A tyrosine on a strand of ribosome-recycling factor from Synechococcus sp., followed immediately by a second tyrosine, gave this binding site its most distinctive feature. Such side chains offer a partner both a broad aromatic face and a hydroxyl for hydrogen bonding. The binder was a helical miniprotein of 68 residues.

Target sequence: MELAEIEELMNKAVQATQRSFNTVRTGRANSSLLDRIQVEYYGVPTPLKALASLTTPDSSTLLIQPFDPSTLAAIERAIVASDLGLTPSNDGKVVRLTIPPLTEERRKELSKQVAKLAEEGRVSIRNIRRDGIDSVRKREKNGELSEDESKSLQDDIQKLTDRYIKKIDELLAEKEKELTTL

Starting binder: SKEEEIKELKEELFELMIEFAEKGKPFKPFFKELQEVARAKKKGKSDEEIIKLMKKFRAALIKELRKQ

Here is the predicted structure of the unmutated complex.
């Protein structure tokens, strides 16, 4: 297992944590709420974000402007069929979503959920570190790496681990701030 | 089979488009490539031509995602 491969795995773990955070609805309009909505565009399954411009004109409104006006009704139907629990309005040009505010009780629940997701991401990064260090030690034993090369790689793996754990911590802080701001 | 290849390309293209969204990269400049595939399917073009267009679209997305 090479250092570049270890970093790519850690980067994917951070990206997966970010994706899981994006599924956690806040009380604010955010285009990430629609990340997982897909629309079939002439037989090509296409994310909603690839078919439309998504903007937030205010903290409670998400505006969806299709690049191809013919997709407007399909976009509306995909949102209705989703598990977001939001009722879109369609004026013939754009689809508009209004995001209801969070109760204090719900906000606290979501904060605990986000903290759990962050810990799962950190565990994933630590598992990648363990596998990487095990791989380096095996390569040293097999004669593929000198003792000095093995030690240097293990230090580099630890440095990557620290950096990517910090990235998880930063994502968590940003999401927690998002949950407390209207 | 060509049908299986098209299925694999659809899944791969979907994941690449998701990666664009996650990285905040604008998709609008690549919408024409998506439309080329859609038009070819609507006109009943051969699976071979559809595969060529899907591979062209994939290549454009990969090139943009790999920019620093």
């Amino acid at each position: 297992m090479e250092l570049a491969e270890i970093e790519e795995l850690m980067n994917k773990a951070v990206q997966a944590t970010q994706r899981s955070f994006n599924t956690v609805r806040t009380g604010r309009a955010n285009s990430s709420l629609l990340d997982r909505i897909q629309v079939e565009y002439y037989g090509v399954p296409t994310p909603l974000k690839a078919l439309a411009s998504l903007t937030t004109p205010d903290s409670s409104t998400l505006l969806i402007q299709p690049f191809d006006p013919s997709t407007l009704a399909a976009i509306e139907r995909a949102i209705v069929a989703s598990d977001l629990g939001l009722t879109p309005s369609n004026d013939g040009k754009v689809v508009r979503l209004t995001i209801p505010p969070l109760t204090e009780e719900r906000r606290k629940e979501l904060s605990k959920q986000v903290a759990k997701l962050a810990e799962e991401g950190r565990v994933s990064i630590r598992n990648i570190r363990r596998d990487g260090i095990d791989s380096v030690r095996k390569r040293e034993k097999n004669g593929e790496l000198s003792e000095d090369e093995s030690k240097s790689l293990q230090d580099d793996i630890q440095k990557l681990t620290d950096r990517y754990i910090k990235k998880i911590d930063e994502l968590l802080a940003e999401k927690e701030k998002e949950l407390t701001t209207l | 089979s060509k049908e299986e290849e098209i299925k694999e390309l659809k899944e791969e293209l979907f994941e690449l488009m998701i990666e664009f969204a996650e990285k905040g990269k604008p998709f609008k400049p690549f919408f024409k490539e998506l439309q080329e595939v859609a038009r070819a399917k609507k006109k009943g073009k051969s699976d071979e031509e559809i595969i060529k267009l899907m591979k062209k679209f994939r290549a454009a997305l990969i090139k943009e995602l790999r920019k620093q």

All structures and binding outcomes described here were computed, and none was measured.

At the outset, the binder's first helix lay along the target's Pro45, Thr46 and Pro47, while its second faced the target's Tyr41, Tyr42 and Phe67. Each candidate carried two substitutions in the binder and was compared with the current lead, initially the starting design.

## Candidate 1: positions 41 and 52

Lys41 to Arg in the second helix and Lys52 to Arg in the third were evaluated together, and the predicted call on binding was neutral. Lys41 had rested against the target's Gly43 and Val44, whereas arginine hydrogen-bonded to the backbone of the target's Tyr42, apparently an even trade. Position 52 made no lasting contact with either side chain. The lead was unchanged.

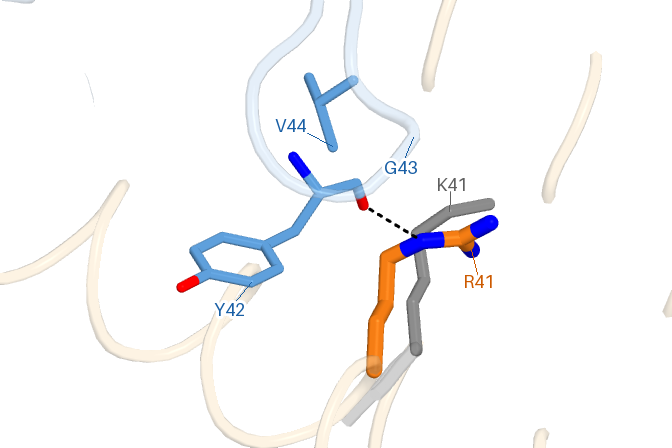
Binder Lys41 to Arg beside target Tyr42, Gly43 and Val44, with the old side chain gray, the new one orange and target residues blue. Here and below, any dashes link polar atoms that lie close in one sampled model; the text follows the consensus of the predictions, so the two can differ.

## Candidate 2: positions 18 and 31

The predicted effect of Ile18 to Val in the first helix and Phe31 to Ala in the second was negative. Ile18 had touched the target's Pro47, and Phe31 had nestled among its Tyr41, Leu51, Phe67 and Asp68. No reliable pose emerged, and the pair was dropped. Removing the ring probably left a large gap, although both substitutions gave up nonpolar surface.

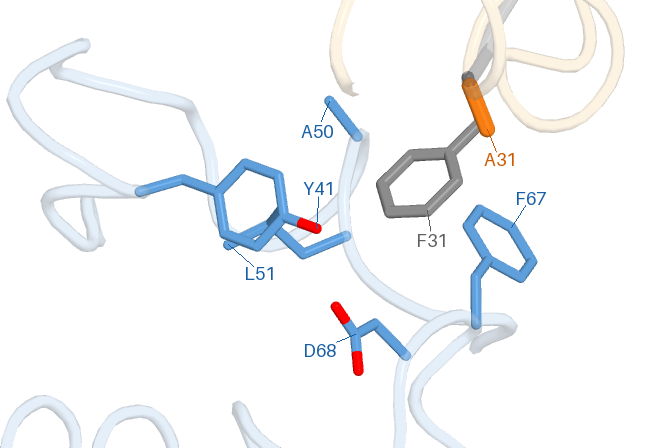
Phe31 to Ala, overlaid on the earlier pose, with target Tyr41, Leu51, Phe67 and Asp68.

## Candidate 3: positions 27 and 31

For Phe27 to Arg, in the loop between the first two helices, and Phe31 to Met, the prediction was little change in binding. Arginine kept the phenylalanine's contact with the target's Ala50, reached its Phe67 and hydrogen-bonded to its Lys49 backbone. Methionine still met the target's Tyr41, Leu51 and Phe67, suggesting that a flexible nonpolar chain could stand in for the ring. It missed Asp68, however, and binder Lys28 left Phe67. Neither substitution was kept.

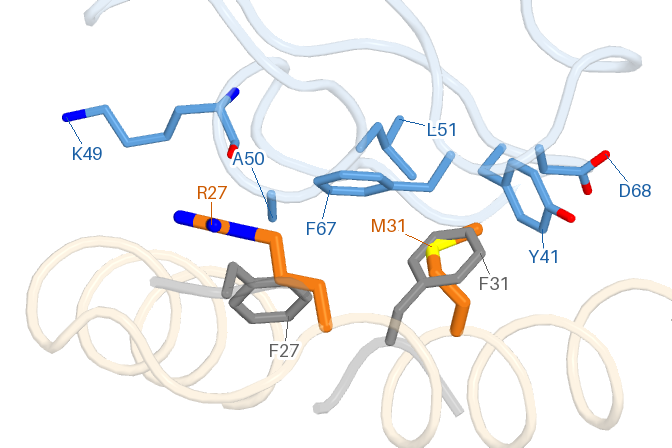
Phe27 to Arg and Phe31 to Met with target Tyr41, Lys49, Ala50, Leu51 and Phe67.

## Candidate 4: positions 22 and 39

With Glu22 to Asp in the first helix and Arg39 to Tyr in the second, modelled target engagement improved greatly. Neither original residue had held a contact, nor did the new aspartate. Tyr39, however, lay against the target's Tyr41 and Tyr42 and hydrogen-bonded to its Tyr42, Asp68 and Ser70. Binder Gln35 also gained a hydrogen bond to Asp68, while binder Ala38 and Lys41 lost some packing. A ring tipped with a hydroxyl suited this aromatic and polar patch and was the likelier source of the gain. Both substitutions entered the new lead.

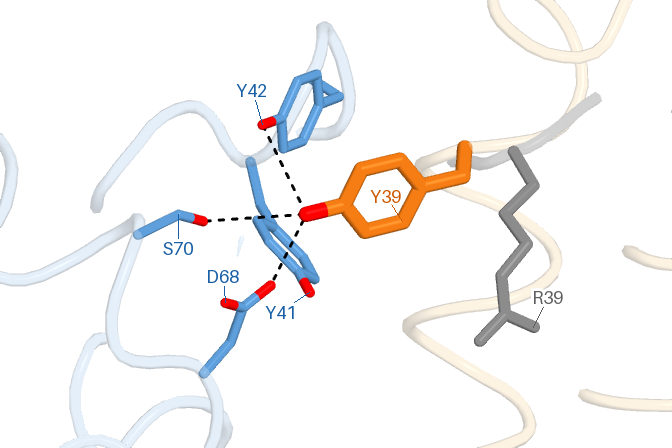
Arg39 to Tyr with target Tyr41, Tyr42, Asp68 and Ser70.

## Candidate 5: positions 27 and 39

Phe27 to Val with Tyr39 to Arg was, by prediction, a heavy loser for binding. The pair removed the ring touching the target's Ala50 and the one joining its tyrosines to Asp68, and no dependable pose was found. Because the starting design had been modelled in place with Arg39, the small valine may have shared the blame. The current lead stood.

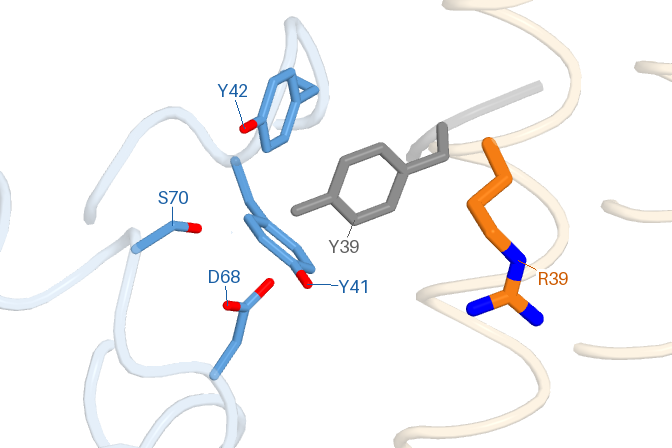
Tyr39 to Arg, overlaid on the earlier pose, with target Tyr41, Tyr42, Asp68 and Ser70.

## Candidate 6: positions 14 and 17

Phe14 to Leu and Met17 to Ile, both in the first helix, were assessed next, and the computed verdict was strongly unfavorable. Phe14 had spanned the target's Gln38, Pro45, Thr46 and Pro47, with Met17 also covering the last two. The discarded candidate had no trustworthy pose. Aromatic faces stack well on proline rings, and branched aliphatic chains may have fitted this stretch poorly.

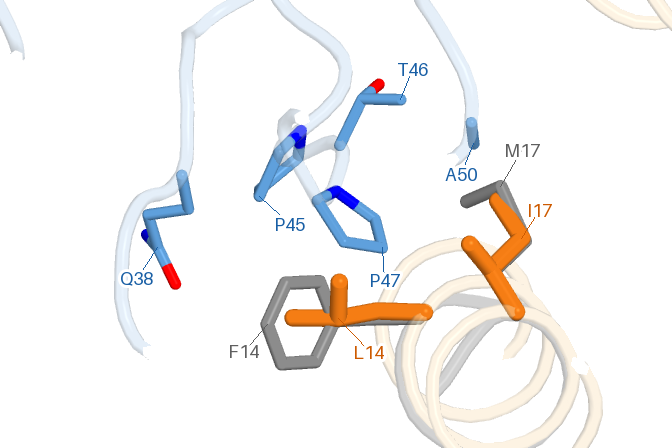
Phe14 to Leu and Met17 to Ile, overlaid on the earlier pose, with target Gln38, Pro45, Thr46 and Pro47.

## Candidate 7: positions 10 and 35

The expected effect on binding of Lys10 to Leu in the first helix and Gln35 to Lys in the second was positive. Leucine gave up lysine's hydrogen bond to the target's Gly43 backbone but kept Pro45 and added Val44. Lys35 only grazed the target's Tyr41 and Asp68, to which glutamine had hydrogen-bonded. Binder Ala38 and Lys41 regained packing, while Tyr39 lost its hydrogen bond to the target's Tyr42. Closer nonpolar fit plausibly outweighed the lost polar contacts, and this candidate became the lead.

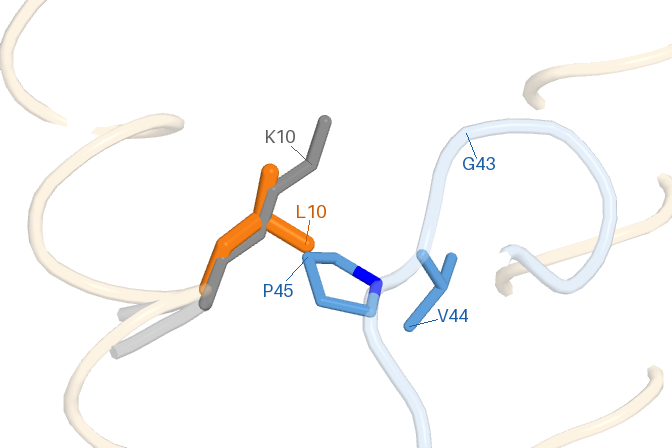
Lys10 to Leu with target Gly43, Val44 and Pro45.

## Candidate 8: positions 28 and 34

Lys28 to Met and Leu34 to Asn, both in the second helix, drew a prediction of much weaker binding. Lys28 had leaned on the target's Phe67 and Leu34 on its Tyr41. The candidate could not be placed with confidence and was set aside. A polar amide would be a poor replacement for leucine against a ring, though its effect was not isolated.

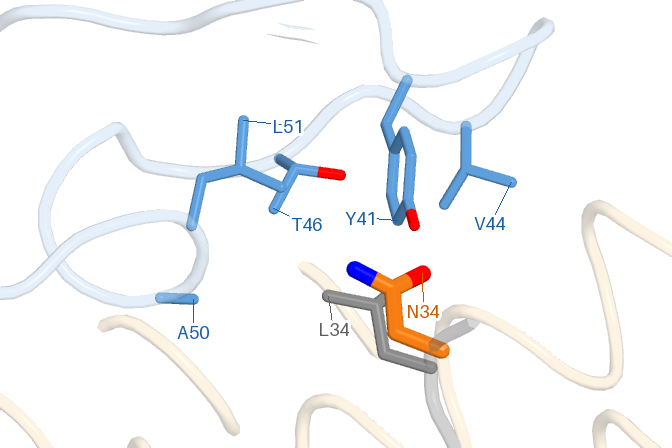
Leu34 to Asn, overlaid on the earlier pose, with target Tyr41, Val44 and Thr46.

## Candidate 9: positions 28 and 31

Under Lys28 to Leu and Phe31 to Ile, predicted engagement fell far below that of the current lead. Leu28 preserved the contact with the target's Phe67, but Ile31 reached only that residue, losing Tyr41, Leu51 and Asp68. Binder Leu10, Tyr39 and Lys41 also shed contacts, and binder Asp22 approached the like-charged target Asp35. Isoleucine seemed to lack the reach of phenylalanine or methionine. The pair was rejected.

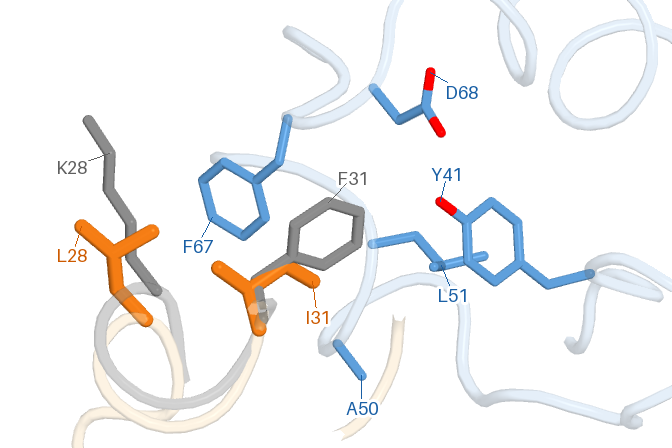
Lys28 to Leu and Phe31 to Ile with target Tyr41, Leu51, Phe67 and Asp68.

## Candidate 10: positions 14 and 41

Phe14 to Tyr with Lys41 to Met was predicted to be neutral for binding. Tyr14 covered the same target stretch as phenylalanine, Gln38 and Pro45 through Pro47, consistent with the ring being what mattered. Met41 kept the target's Gly43 but lost Val44, and binder Tyr39 hydrogen-bonded to the target's Ser70. The lead stayed as it was.

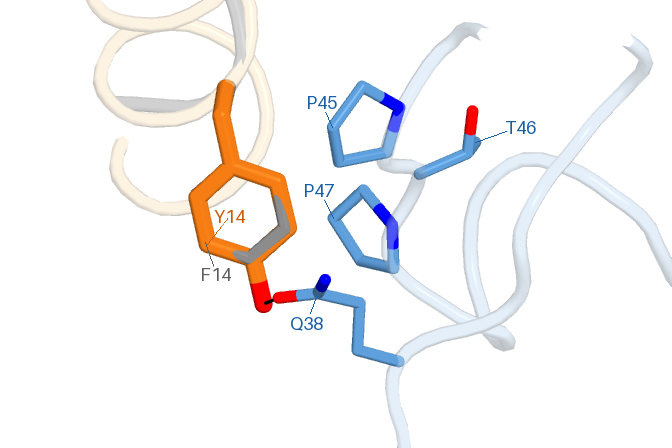
Phe14 to Tyr with target Gln38, Pro45, Thr46 and Pro47.

## Candidate 11: positions 27 and 39

When Phe27 to Ile and Tyr39 to Ser were evaluated, the predicted call was highly unfavorable. Ile27 still touched the target's Ala50, but Ser39 lost all of tyrosine's contacts with the target's Tyr41, Tyr42 and Asp68. Binder Asp22 again neared the target's Asp35. A hydroxyl apparently achieved little without a ring to carry it across the gap, and the pair was abandoned.

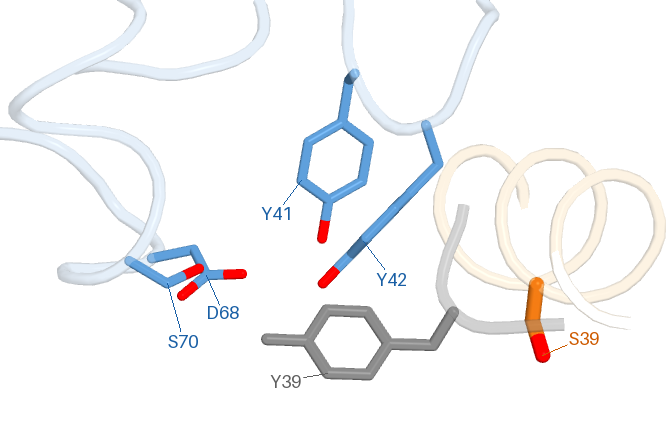
Tyr39 to Ser with target Tyr41, Tyr42, Asp68 and Ser70.

## Candidate 12: positions 31 and 42

The modelled effect of Phe31 to Tyr and Lys42 to Leu, both in the second helix, was sharply negative. Leu42 met the target's Tyr42 as lysine had. Tyr31 retained the target's Leu51 and Asp68 but lost Tyr41 and Phe67, and binder Tyr39 lost its hydrogen bond to Asp68. Gains elsewhere, including a salt bridge from binder Asp22 to the target's Lys49, did not compensate. The added hydroxyl may have unseated the ring. Neither substitution advanced.

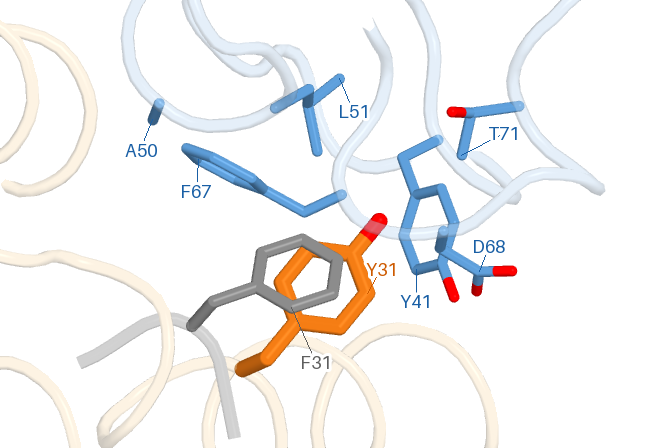
Phe31 to Tyr with target Tyr41, Leu51, Phe67 and Asp68.

## Candidate 13: positions 14 and 39

For Phe14 to Arg and Tyr39 to Arg, the forecast was greatly reduced binding. Flexible, charged chains replaced the rings that had covered the target's prolines and its tyrosine pair. No credible pose remained to separate their effects, and the current lead was retained.

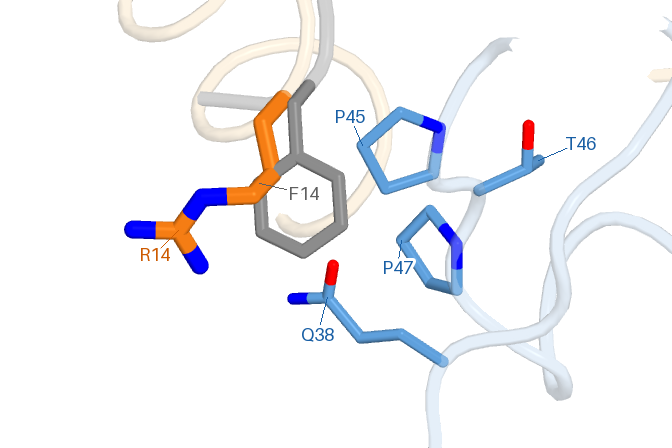
Phe14 to Arg with target Gln38, Pro45, Thr46 and Pro47.

## Candidate 14: positions 35 and 41

With Lys35 to Met and Lys41 to Met, computed engagement was reduced. Met35 brushed the target's Tyr41 but no longer Asp68, and Met41 only skimmed its Tyr42, Gly43 and Val44, the last two of which lysine had contacted more firmly. Since Met41 had appeared in a neutral candidate, losing the positive charge near Asp68 was a possible cause. Both lysines stayed.

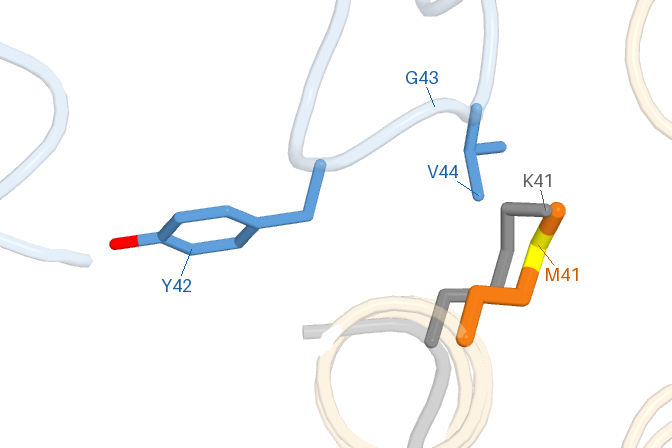
Lys41 to Met with target Tyr42, Gly43 and Val44.

## Candidate 15: positions 34 and 39

Leu34 to Phe with Tyr39 to Arg ranked as a major loser for predicted binding. Both original residues had touched the target's Tyr41, and the candidate yielded no convincing pose. The removal of Tyr39, a feature of other large declines, left the effect of the bulkier Phe34 unresolved. The lead was unchanged.

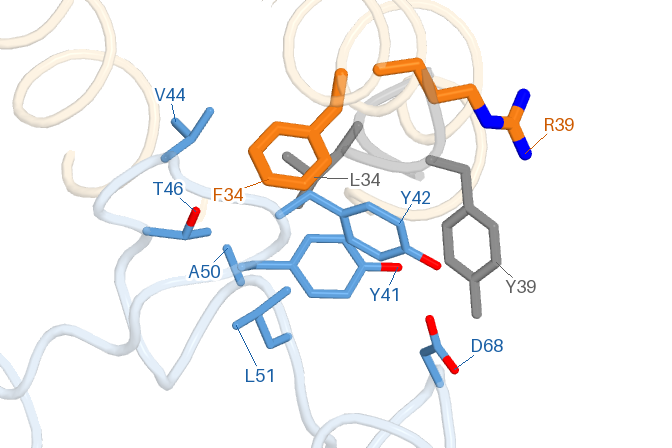
Leu34 to Phe and Tyr39 to Arg with target Tyr41, Tyr42, Val44 and Asp68.

## Candidate 16: positions 14 and 27

Phe14 to Leu and Phe27 to His were judged together, and the modelled verdict was very unfavorable. The original rings had covered the target's proline stretch and Ala50, and without them the pose was uncertain. Leu14 had now accompanied a steep drop with two different partners, which pointed toward a need for an aromatic residue there. The pair was not kept.

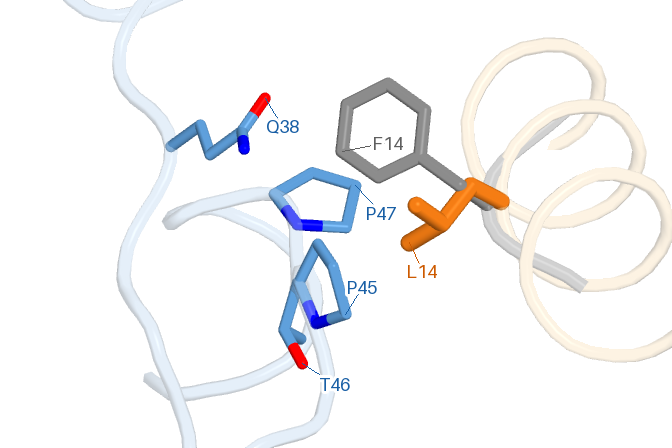
Phe14 to Leu, overlaid on the earlier pose, with target Gln38, Pro45, Thr46 and Pro47.

## Candidate 17: positions 18 and 21

The predicted effect of Ile18 to Gln and Ala21 to Val, both in the first helix, was positive. Glutamine exchanged isoleucine's contact with the target's Pro47 for a hydrogen bond to the backbone of its Asp35. Valine kept alanine's contact with the target's Lys49 and also reached Asp35. Either or both may have helped by extending the interface, and the pair passed into the lead.

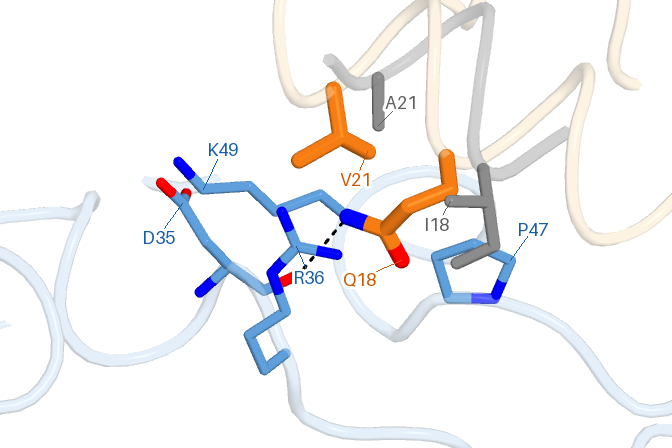
Ile18 to Gln and Ala21 to Val with target Asp35, Pro47 and Lys49.

## Candidate 18: positions 10 and 37

Leu10 to Pro, with Val37 to Ile in the second helix, was predicted to weaken binding. Proline kept the target's Pro45 but lost Val44, which position 37 merely grazed before and after. Binder Val21 shifted from the target's Asp35 toward Ala50, and Gln18 touched the target's Pro47. Lacking a backbone amide hydrogen, proline may also have disturbed the first helix. The current lead held.

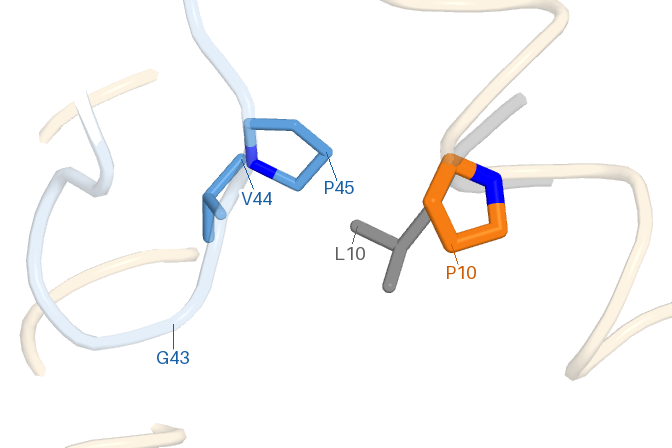
Leu10 to Pro with target Gly43, Val44 and Pro45.

## What the predictions favored

The best design was candidate 17, with a confidently modelled interface and far better predicted binding than the start. It carried Leu10, Gln18, Val21, Asp22, Lys35 and Tyr39, and its Asp22 formed a salt bridge with the target's Arg36.

Final binder: SKEEEIKELLEELFELMQEFVDKGKPFKPFFKELKEVAYAKKKGKSDEEIIKLMKKFRAALIKELRKQ

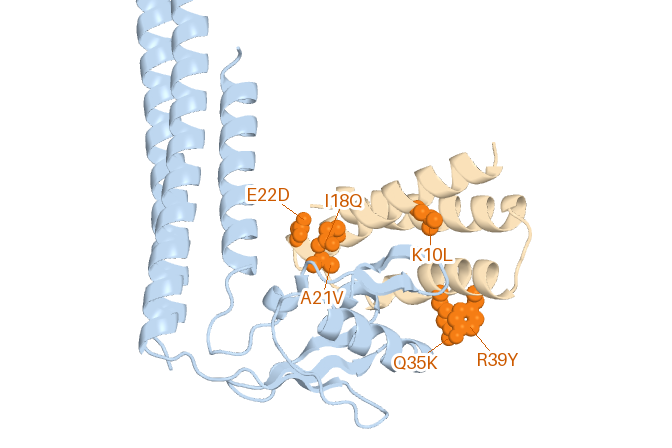
The final complex, with the target pale blue, the binder pale orange and the substituted side chains shown as orange spheres.

Because substitutions came in pairs, individual preferences remained inferences. The predictions favored three aromatic anchors on the binder: phenylalanine or tyrosine at 14 over the target's prolines, phenylalanine at 31 among its Tyr41, Leu51 and Phe67, and tyrosine at 39 against its tyrosine pair, hydrogen-bonded to Asp68. Methionine appeared tolerable at 31, at least alongside Arg27.

Around these, the predictions favored nonpolar support from binder Leu10, Met17, Val21, Phe27 and Leu34, a hydrogen-bonding glutamine at 18 and, tentatively, lysine at 35. Binder position 41 seemed more forgiving. They argued against losing the ring at 14 or 39, against alanine, isoleucine or tyrosine at 31, and against asparagine at 34 or proline at 10.